Fitting an antibody to the strands of an ATP synthase subunit

A site made largely of β-strands poses a mixed chemical problem. Its exposed backbone groups and charged side chains need new partners when water is stripped from them, while its nonpolar side chains need a surface of matching shape. The site in this example belonged to an ATP synthase F1 complex delta/epsilon subunit N-terminal domain-containing protein from unclassified Candidatus Rokubacteria, and the binder was an antibody Fv. All structures and binding effects described here were computed, and none was measured.

Target sequence: MTGIFKVSIFDQGRKLYDAVASQVTLPGVEGELAVLDFHGPMISLLKAGRISVDGKYLPIRQGVALVDRNELLVLVER

Starting design: VH: EVKLLESGGGLVQPGGSQKLSCAASGFTFSDYAMSWVRQAPGKGLEWIGEIQSSGSVQNYTPSLKDKFIISRDNAKNTLYLQMSKVRSEDTALYYCARLFGFYPDYWGQGTTLTVSS VL: DIVMTQAAFSNPVTLGTSASISCRSSKSFDDPDAGLAMYWYLQKPGQSPQLLIYQYSKRASGVPDRFSSSGSGTDFTLRISRVEAEDVGVYYCAQGSFDDLTFGGGTKLEIK

A model of the two together, with the target as the first chain:
Amino acid sequence: MTGIFKVSIFDQGRKLYDAVASQVTLPGVEGELAVLDFHGPMISLLKAGRISVDGKYLPIRQGVALVDRNELLVLVER
Amino acid sequence: EVKLLESGGGLVQPGGSQKLSCAASGFTFSDYAMSWVRQAPGKGLEWIGEIQSSGSVQNYTPSLKDKFIISRDNAKNTLYLQMSKVRSEDTALYYCARLFGFYPDYWGQGTTLTVSS
Amino acid sequence: DIVMTQAAFSNPVTLGTSASISCRSSKSFDDPDAGLAMYWYLQKPGQSPQLLIYQYSKRASGVPDRFSSSGSGTDFTLRISRVEAEDVGVYYCAQGSFDDLTFGGGTKLEIK
Repeated sequence: MTGIFKVSIFDQGRKLYDAVASQVTLPGVEGELAVLDFHGPMISLLKAGRISVDGKYLPIRQGVALVDRNELLVLVER
Repeated sequence: EVKLLESGGGLVQPGGSQKLSCAASGFTFSDYAMSWVRQAPGKGLEWIGEIQSSGSVQNYTPSLKDKFIISRDNAKNTLYLQMSKVRSEDTALYYCARLFGFYPDYWGQGTTLTVSS
Repeated sequence: DIVMTQAAFSNPVTLGTSASISCRSSKSFDDPDAGLAMYWYLQKPGQSPQLLIYQYSKRASGVPDRFSSSGSGTDFTLRISRVEAEDVGVYYCAQGSFDDLTFGGGTKLEIK
């Protein structure tokens, strides 16, 4: 059973998402990233593409993702 | 066991206000987004809106925006729906639902609001 | 706004045979800018809705493998193999973007 972790997504200071998820997929500049529970700390730049939060997509033009202590923070520009 | 119990329904006059409540148990309420969905008698399901876990993000069906306000009290594990200027078409069974991110994964049994003079 | 269209009734089926329930969306799922997801719900008589299918084609916990979902673009189908009496109810498709959700009008499954 895949665990859950907290996810926050912001667009220019406006919070778009604030809840748990089991899997997030990000369009990293170096390639697609998958984030699940207990993912190690990271910072990643995001390119144009789509974020997936448990299968629901959010198109973005660019962004930054930070993972720390079982929480994912994503800053996006749509 | 996830449990959602709606209350606060009943008879209201047109133009009045009503506040519905949903008591949640069996899960960490503050981790989950929540939603209200209604069903008019003999009709289908209508999404009213949602509120994210901290309460700072709310989204609504556009036609119901400004008429309904969704709020939550994470200390009391309670979801609320504040309704204003109710009309006869607001007569419905109102469901509380837990969202796994974006979609209802658990539903309450609903509370009935009846709007009549 | 997204409009989800379903026929109010399915063709009646004989117990043990297959049924299909169709759903059409006003907005293409294949549009990369739409960010849409698809879901299916069942409301049995006198009960609250329950989740059958999420993330387009994944079955919810406890849902038998005789339920499956398919489709693309604007057209989606829920298939039920070996229909049982307990499958009677109204089936709702739903679609939403990141900040909304819209239900179809529901399709009642009828048994001959």

Numbering runs sequentially along each chain, without an antibody numbering scheme. Binder residues are marked VH or VL.

In the starting model, VH D31 and VH S53 formed backbone-to-backbone hydrogen bonds with target V20 and D18, respectively. VH F100 rested on target I4 and S22, while VH F102 and VL F98 both met target Y17 and V53. This was the first working design, and each variant was built on and compared with the working design of its time.

The first variant combined VH S30N with VL L36Q, A37T and Q55S. VH S30 and VL L36 had only grazed target K6 and Y57, respectively. VL A37 had lain against target K56, and VL Q55 had covered target D54 and G55, hydrogen-bonding to the backbone of the former. The variant ranked lower and was set aside. No reliable pose emerged, so loss of the glutamine's reach was only one possible cause.

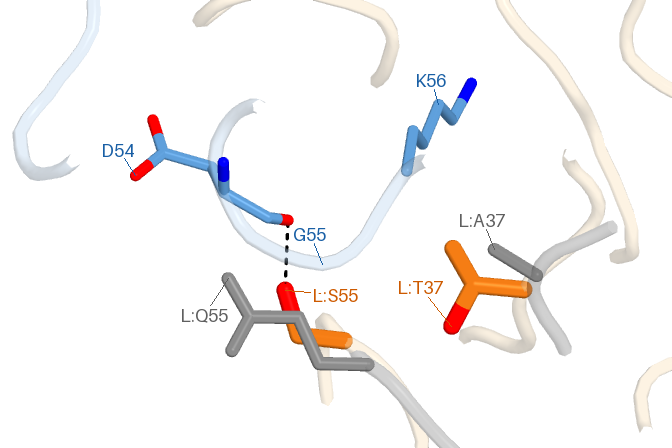
VL Q55S and A37T near target D54, G55 and K56, with old side chains gray, new ones orange and target residues blue. Dashes in these pictures mark polar contacts in a single prediction; the text goes by what most predictions agree on, which may be fewer bonds.

Next came VL P32R and D100E. The proline had made marginal contact with target R50 and P59, and the aspartate with target K56. Computed binding went down, and neither edit was kept. The complex could not be modelled with confidence, although an arginine near target R50 might have met charge repulsion.

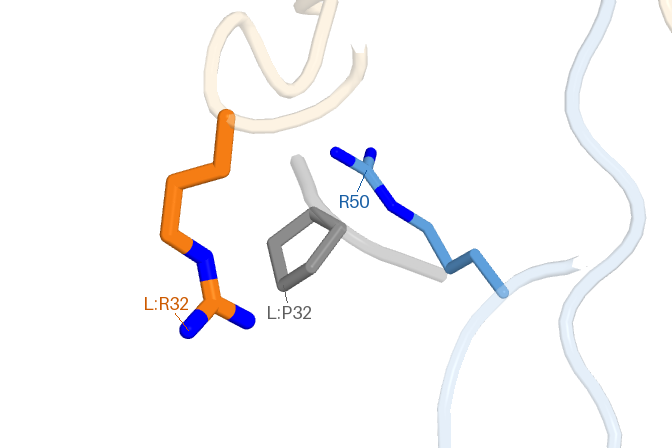
VL P32R near target R50, with the variant laid onto the earlier design's pose.

The third variant carried VH Y32F, Q52M, S53G and F102G. The tyrosine had touched target V20, the glutamine and serine had hydrogen-bonded to target D18, and the phenylalanine had pressed against target Y17, V53 and K56. This variant ranked far higher and became the working design.

VH F32 kept the contact with target V20, VH M52 lay along target Y17 and D18, and VH G53 retained the backbone pairing with target D18. The backbone of VH G102 now bonded to target K56. Elsewhere, VH F100 reached target A21 and VL F98 reached target Y57. Flexible, nonpolar methionine suits an aromatic neighbor, and removing a bulky ring may have let the loops settle closer, but no single edit could be credited.

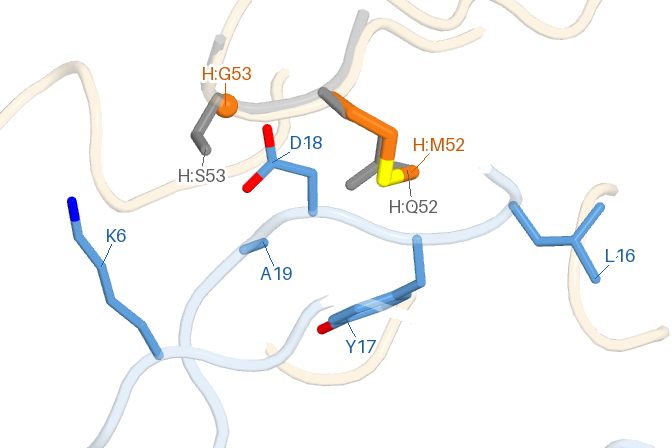
VH Q52M and S53G beside target K6, L16, Y17, D18 and A19.

VL F98L then replaced a ring that touched target I9, Y17, V53, K56, Y57 and L58. The result was inferior by the score, so phenylalanine stayed. Leucine preserved much of the packing and paired its backbone with that of target Y57, but no longer reached target I9. It probably filled this largely hydrophobic patch less completely.

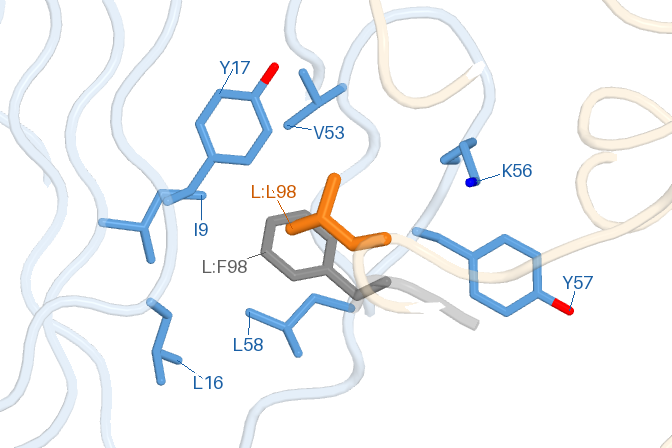
VL F98L among target I9, Y17, V53, K56, Y57 and L58.

The following variant joined VH G53A to VH G101R. The first glycine had paired with the backbone of target D18, and the second had lain loosely near target Y17, V53, D54 and K56. Computed binding went up, and both edits entered the working design. Alanine kept the pairing, added a backbone hydrogen bond to target D18 and fitted against target D18 and A19. Arginine bonded to target S22 and lay against target D54, whose negative charge should suit it. Either gain, or both, may have outweighed the loss of a hydrogen bond from the VL D100 backbone to target K56.

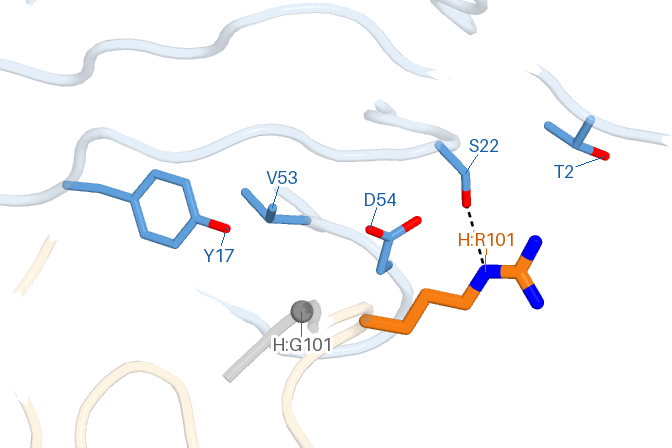
VH G101R with target T2, Y17, S22, V53 and D54.

VH A33S added a hydroxyl to a residue that just brushed target A19. It ranked lower and was dropped. Serine made only faint contact with target D18 and A19, and VH A53 lost its added backbone bond. These small changes did not clearly explain the result, though partly burying an unpaired hydroxyl could have been costly.

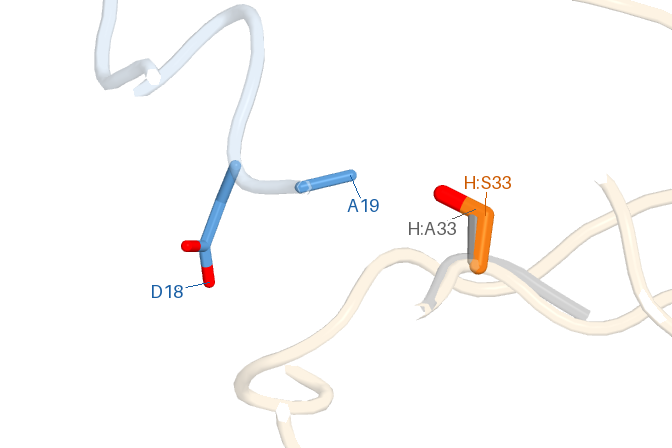
VH A33S beside target D18 and A19.

VL G35P and S97N were tried together. The glycine had skimmed target K56 and Y57, and the serine had bonded to target K56 through its backbone. The ranking was essentially unchanged, and the working design stood. Proline rested on target R50 and Y57, asparagine kept the backbone bond, and VL D100 regained its bond to target K56. Added contacts thus did not guarantee better predicted binding.

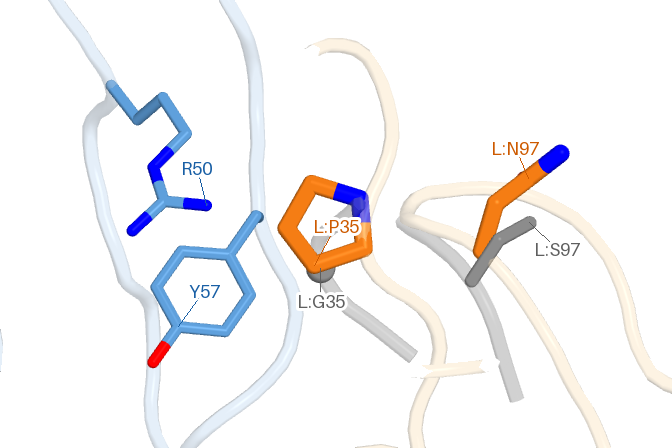
VL G35P and S97N with target R50 and Y57.

Another variant combined VH M52E and S54N with VL G35N and Y39D. The methionine had covered target Y17 and D18, the serine had hydrogen-bonded to target D18, and both VL residues had lightly touched target K56. Computed binding went down sharply, and the edits were discarded. With no dependable pose, the cause remained uncertain, but placing glutamate beside target D18 plausibly traded nonpolar packing for repulsion.

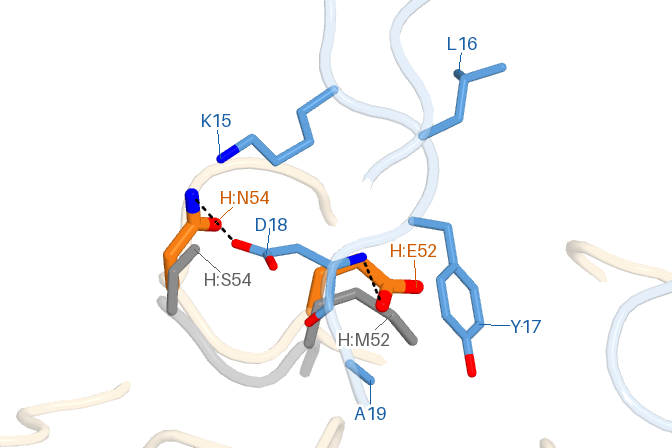
VH M52E and S54N near target K15, L16, Y17, D18 and A19.

The next set comprised VH D31G, S54I and R101E with VL Y39R. VH D31 had formed a salt bridge with target K6 as well as its backbone pairing with target V20. VH S54 had bonded to target D18, VH R101 had met target S22 and D54, and VL Y39 had grazed target K56. The variant was far inferior by the score and was not retained. Its placement on the target was uncertain. Removing polar partners and putting an acid near target D54 could both have contributed.

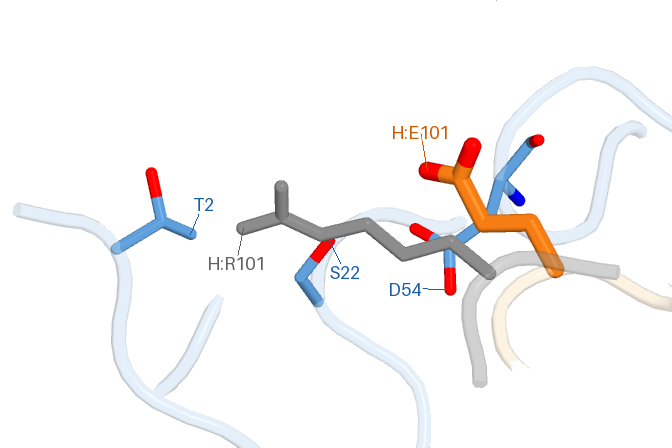
VH R101E near target T2, S22 and D54, with the variant laid onto the earlier design's pose.

VH G102V was then combined with VL P32I, G35A and F98Y. The backbones of VH G102 and VL P32 had bonded to target K56 and R50, respectively. VL G35 had sat at the fringe, and VL F98 had filled the patch around target I9 and Y17. This combination ranked far lower and was abandoned. No trustworthy structure resulted, so crowding by valine and burial of the tyrosine hydroxyl remained conjectures.

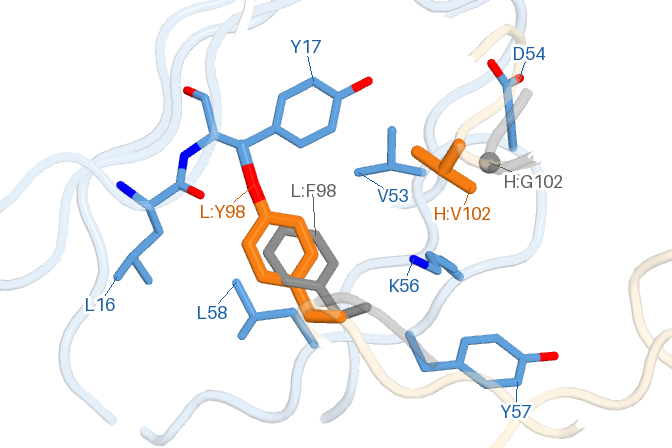
VL F98Y and VH G102V among target Y17, V53, D54, K56, Y57 and L58.

VH A53N enlarged the residue that paired with target D18 and nestled against target A19. Computed binding went down by a wide margin, and alanine was retained. Asparagine kept the local pairing and packing, and VH S56 gained a bond to target K15. However, VH D31 lost its backbone pairing with target V20, and VH F100 came away from target V20 and A21. The larger side chain seemed to have displaced the neighboring loops.

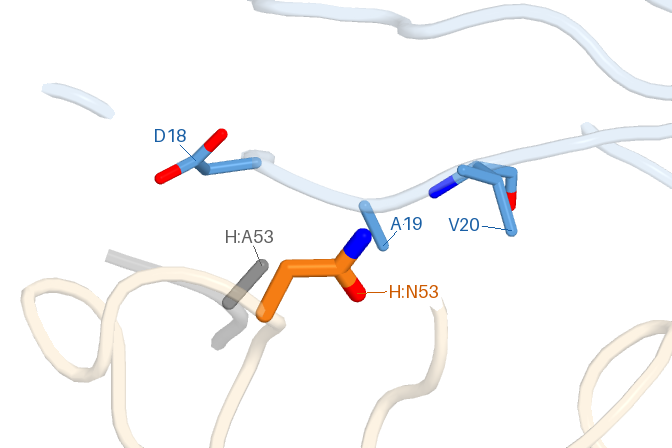
VH A53N beside target D18, A19 and V20.

VL F98V returned to the ring that spanned the patch from target I9 to L58. It ranked far lower, leaving the working design as it was. Valine still touched target Y17, K56 and L58 but missed target I9, V53 and Y57, and VH V57 lost contact with target L16. Shorter than leucine, it presumably left even more of the patch unfilled.

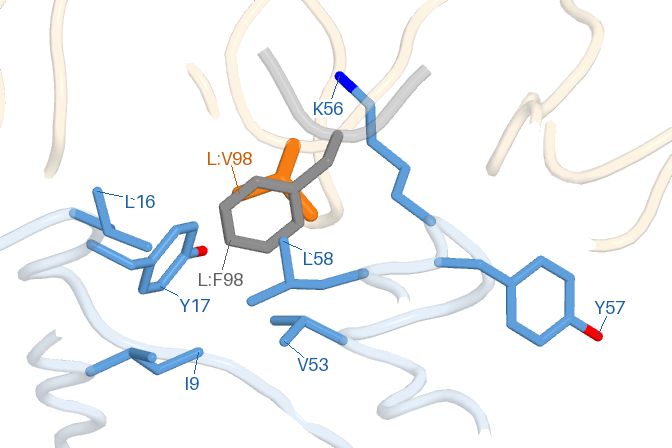
VL F98V among target I9, L16, Y17, V53, K56, Y57 and L58.

VH Y103S altered a residue in the third VH binding loop that had no persistent contact with the target. The variant was superior by the score and became the working design. Serine made no persistent contact either. VL D100 recovered its backbone bond to target K56, while VH A53 lost its added bond to target D18 and VH F100 left target A21. The contacts did not explain the gain, which may have arisen from a change in loop shape.

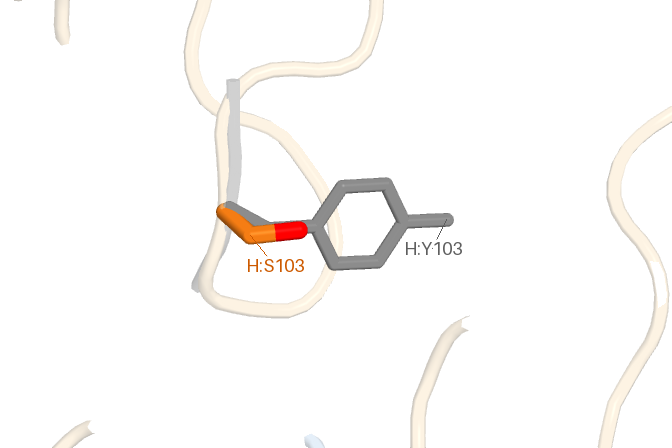
VH Y103S, with no target residue close enough to be drawn.

VL F98Y, now tried alone, added a hydroxyl to the ring seated on target I9, Y17, V53 and their neighbors. Computed binding went down, and the edit was rejected. Tyrosine bonded to target R78, paired with the backbone of target Y57 and touched target Y57 and L58, but gave up target I9, Y17, V53 and K56. The hydroxyl's need for a polar partner probably drew the ring off the patch.

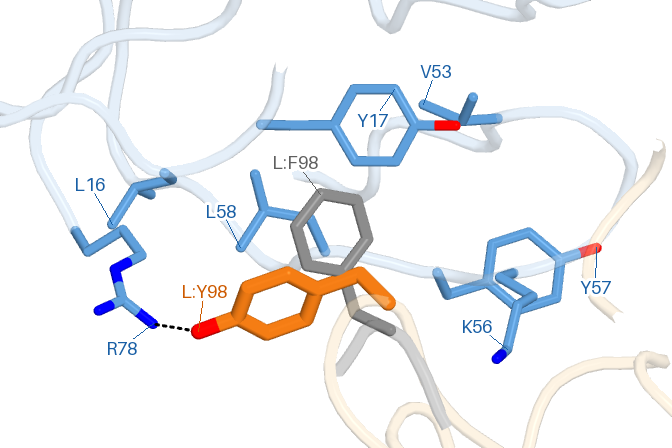
VL F98Y with target Y17, V53, K56, Y57, L58 and R78.

Prolines were introduced by VH S54P and VL F98P. The serine had hydrogen-bonded to target K15 and D18, and the phenylalanine had occupied the hydrophobic patch. The pair was far inferior by the score and was not carried forward. VH P54 touched target D18 without hydrogen bonding, as expected of a residue with neither a hydroxyl nor a backbone NH. VL P98 scarcely reached target K56 and Y57, and VH A53, VH V57 and VL D100 also lost contacts. Either edit could have driven the decline.

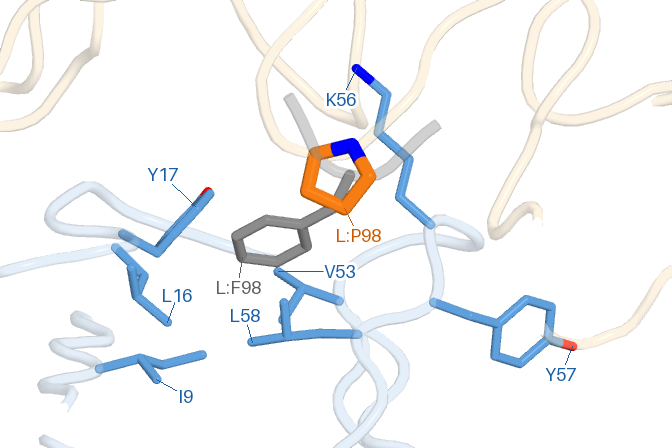
VL F98P among target I9, Y17, V53, K56, Y57 and L58.

A further variant carried VH D31N, F32P and G102N with VL Q55R. VH D31 had engaged target K6 and V20, and VH F32 had rested on target M1 and V20. VH G102 had bonded to target K56, and VL Q55 to the backbone of target D54. It ranked lower and was set aside. The antibody took a different pose, with VH N31 near target D54 and G55, VH P32 out of steady contact, VH N102 bonded to the backbone of target Y57, and VL R55 against the like-charged target R50. Together the edits had apparently undermined the original arrangement.

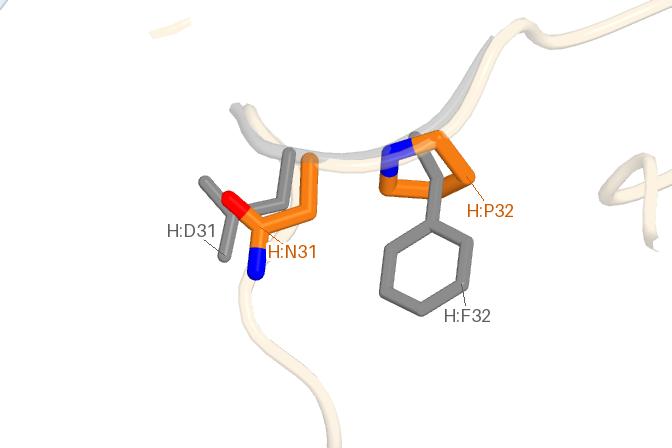
VH D31N and F32P, with the earlier binder laid onto the variant's pose and no target residue close enough to be drawn.

VH F32Y was paired with VL D100E. The phenylalanine had touched target M1 and V20, and the aspartate's backbone had bonded to target K56. Computed binding stayed about level, and neither edit was adopted. Tyrosine kept only the contact with target V20, and glutamate merely brushed target K56, suggesting that the lost contacts mattered little.

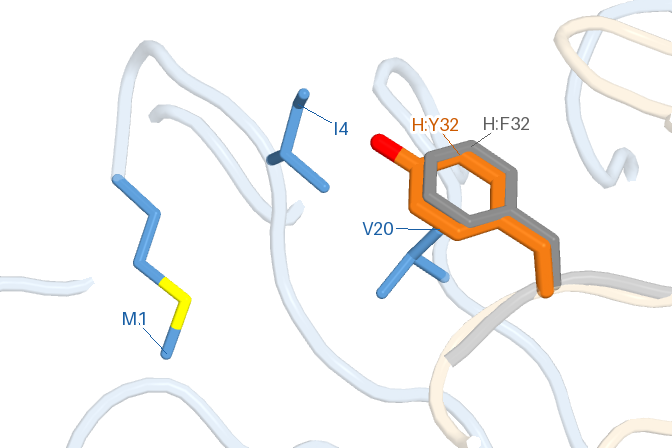
VH F32Y near target M1, I4 and V20.

The best design overall was therefore the one completed by VH Y103S, and it ranked far higher than the start. It carried VH Y32F, Q52M, S53A, G101R, F102G and Y103S with VL unchanged, and its interface was predicted with confidence.

Final design: VH: EVKLLESGGGLVQPGGSQKLSCAASGFTFSDFAMSWVRQAPGKGLEWIGEIMASGSVQNYTPSLKDKFIISRDNAKNTLYLQMSKVRSEDTALYYCARLFRGSPDYWGQGTTLTVSS VL: DIVMTQAAFSNPVTLGTSASISCRSSKSFDDPDAGLAMYWYLQKPGQSPQLLIYQYSKRASGVPDRFSSSGSGTDFTLRISRVEAEDVGVYYCAQGSFDDLTFGGGTKLEIK

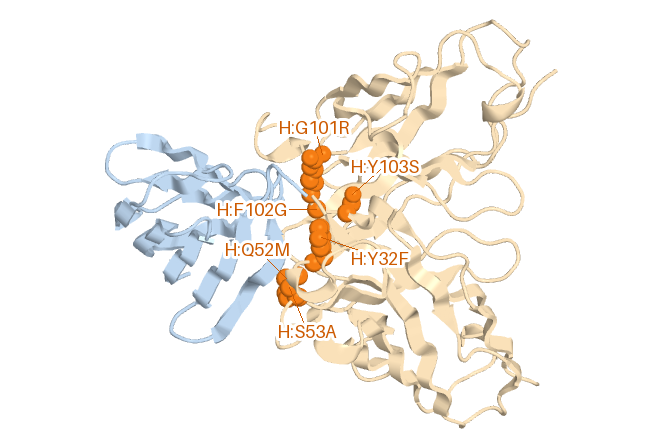
The whole final complex, with the target pale blue, the binder pale orange and side chains that differ from the start as orange spheres.

The predictions favored a binder that paired with the target's backbone and covered the hydrophobic patch around target I9, Y17, V53 and L58. The clearest preference was for phenylalanine at VL 98, where leucine, tyrosine and especially valine ranked lower. Backbone pairing came from VH D31, which also formed a salt bridge with target K6, and from a small residue at VH 53, where alanine far outranked asparagine. Alanine was also preferred to serine at VH 33, and serine to tyrosine at VH 103, despite little or no direct contact.

On the weaker evidence of combined edits, the predictions favored an aromatic ring at VH 32, methionine at VH 52, a hydrogen-bonding serine at VH 54, arginine at VH 101, glycine at VH 102 and glutamine at VL 55. VH F100, never varied, supplied nonpolar contact with target M1, I4 and V20. The predictions disfavored variants that put like charges near target D18, R50 or D54, placed proline at VH 54 and VL 98, crowded the backbone pairing, or exchanged packing on the hydrophobic patch for outlying hydrogen bonds.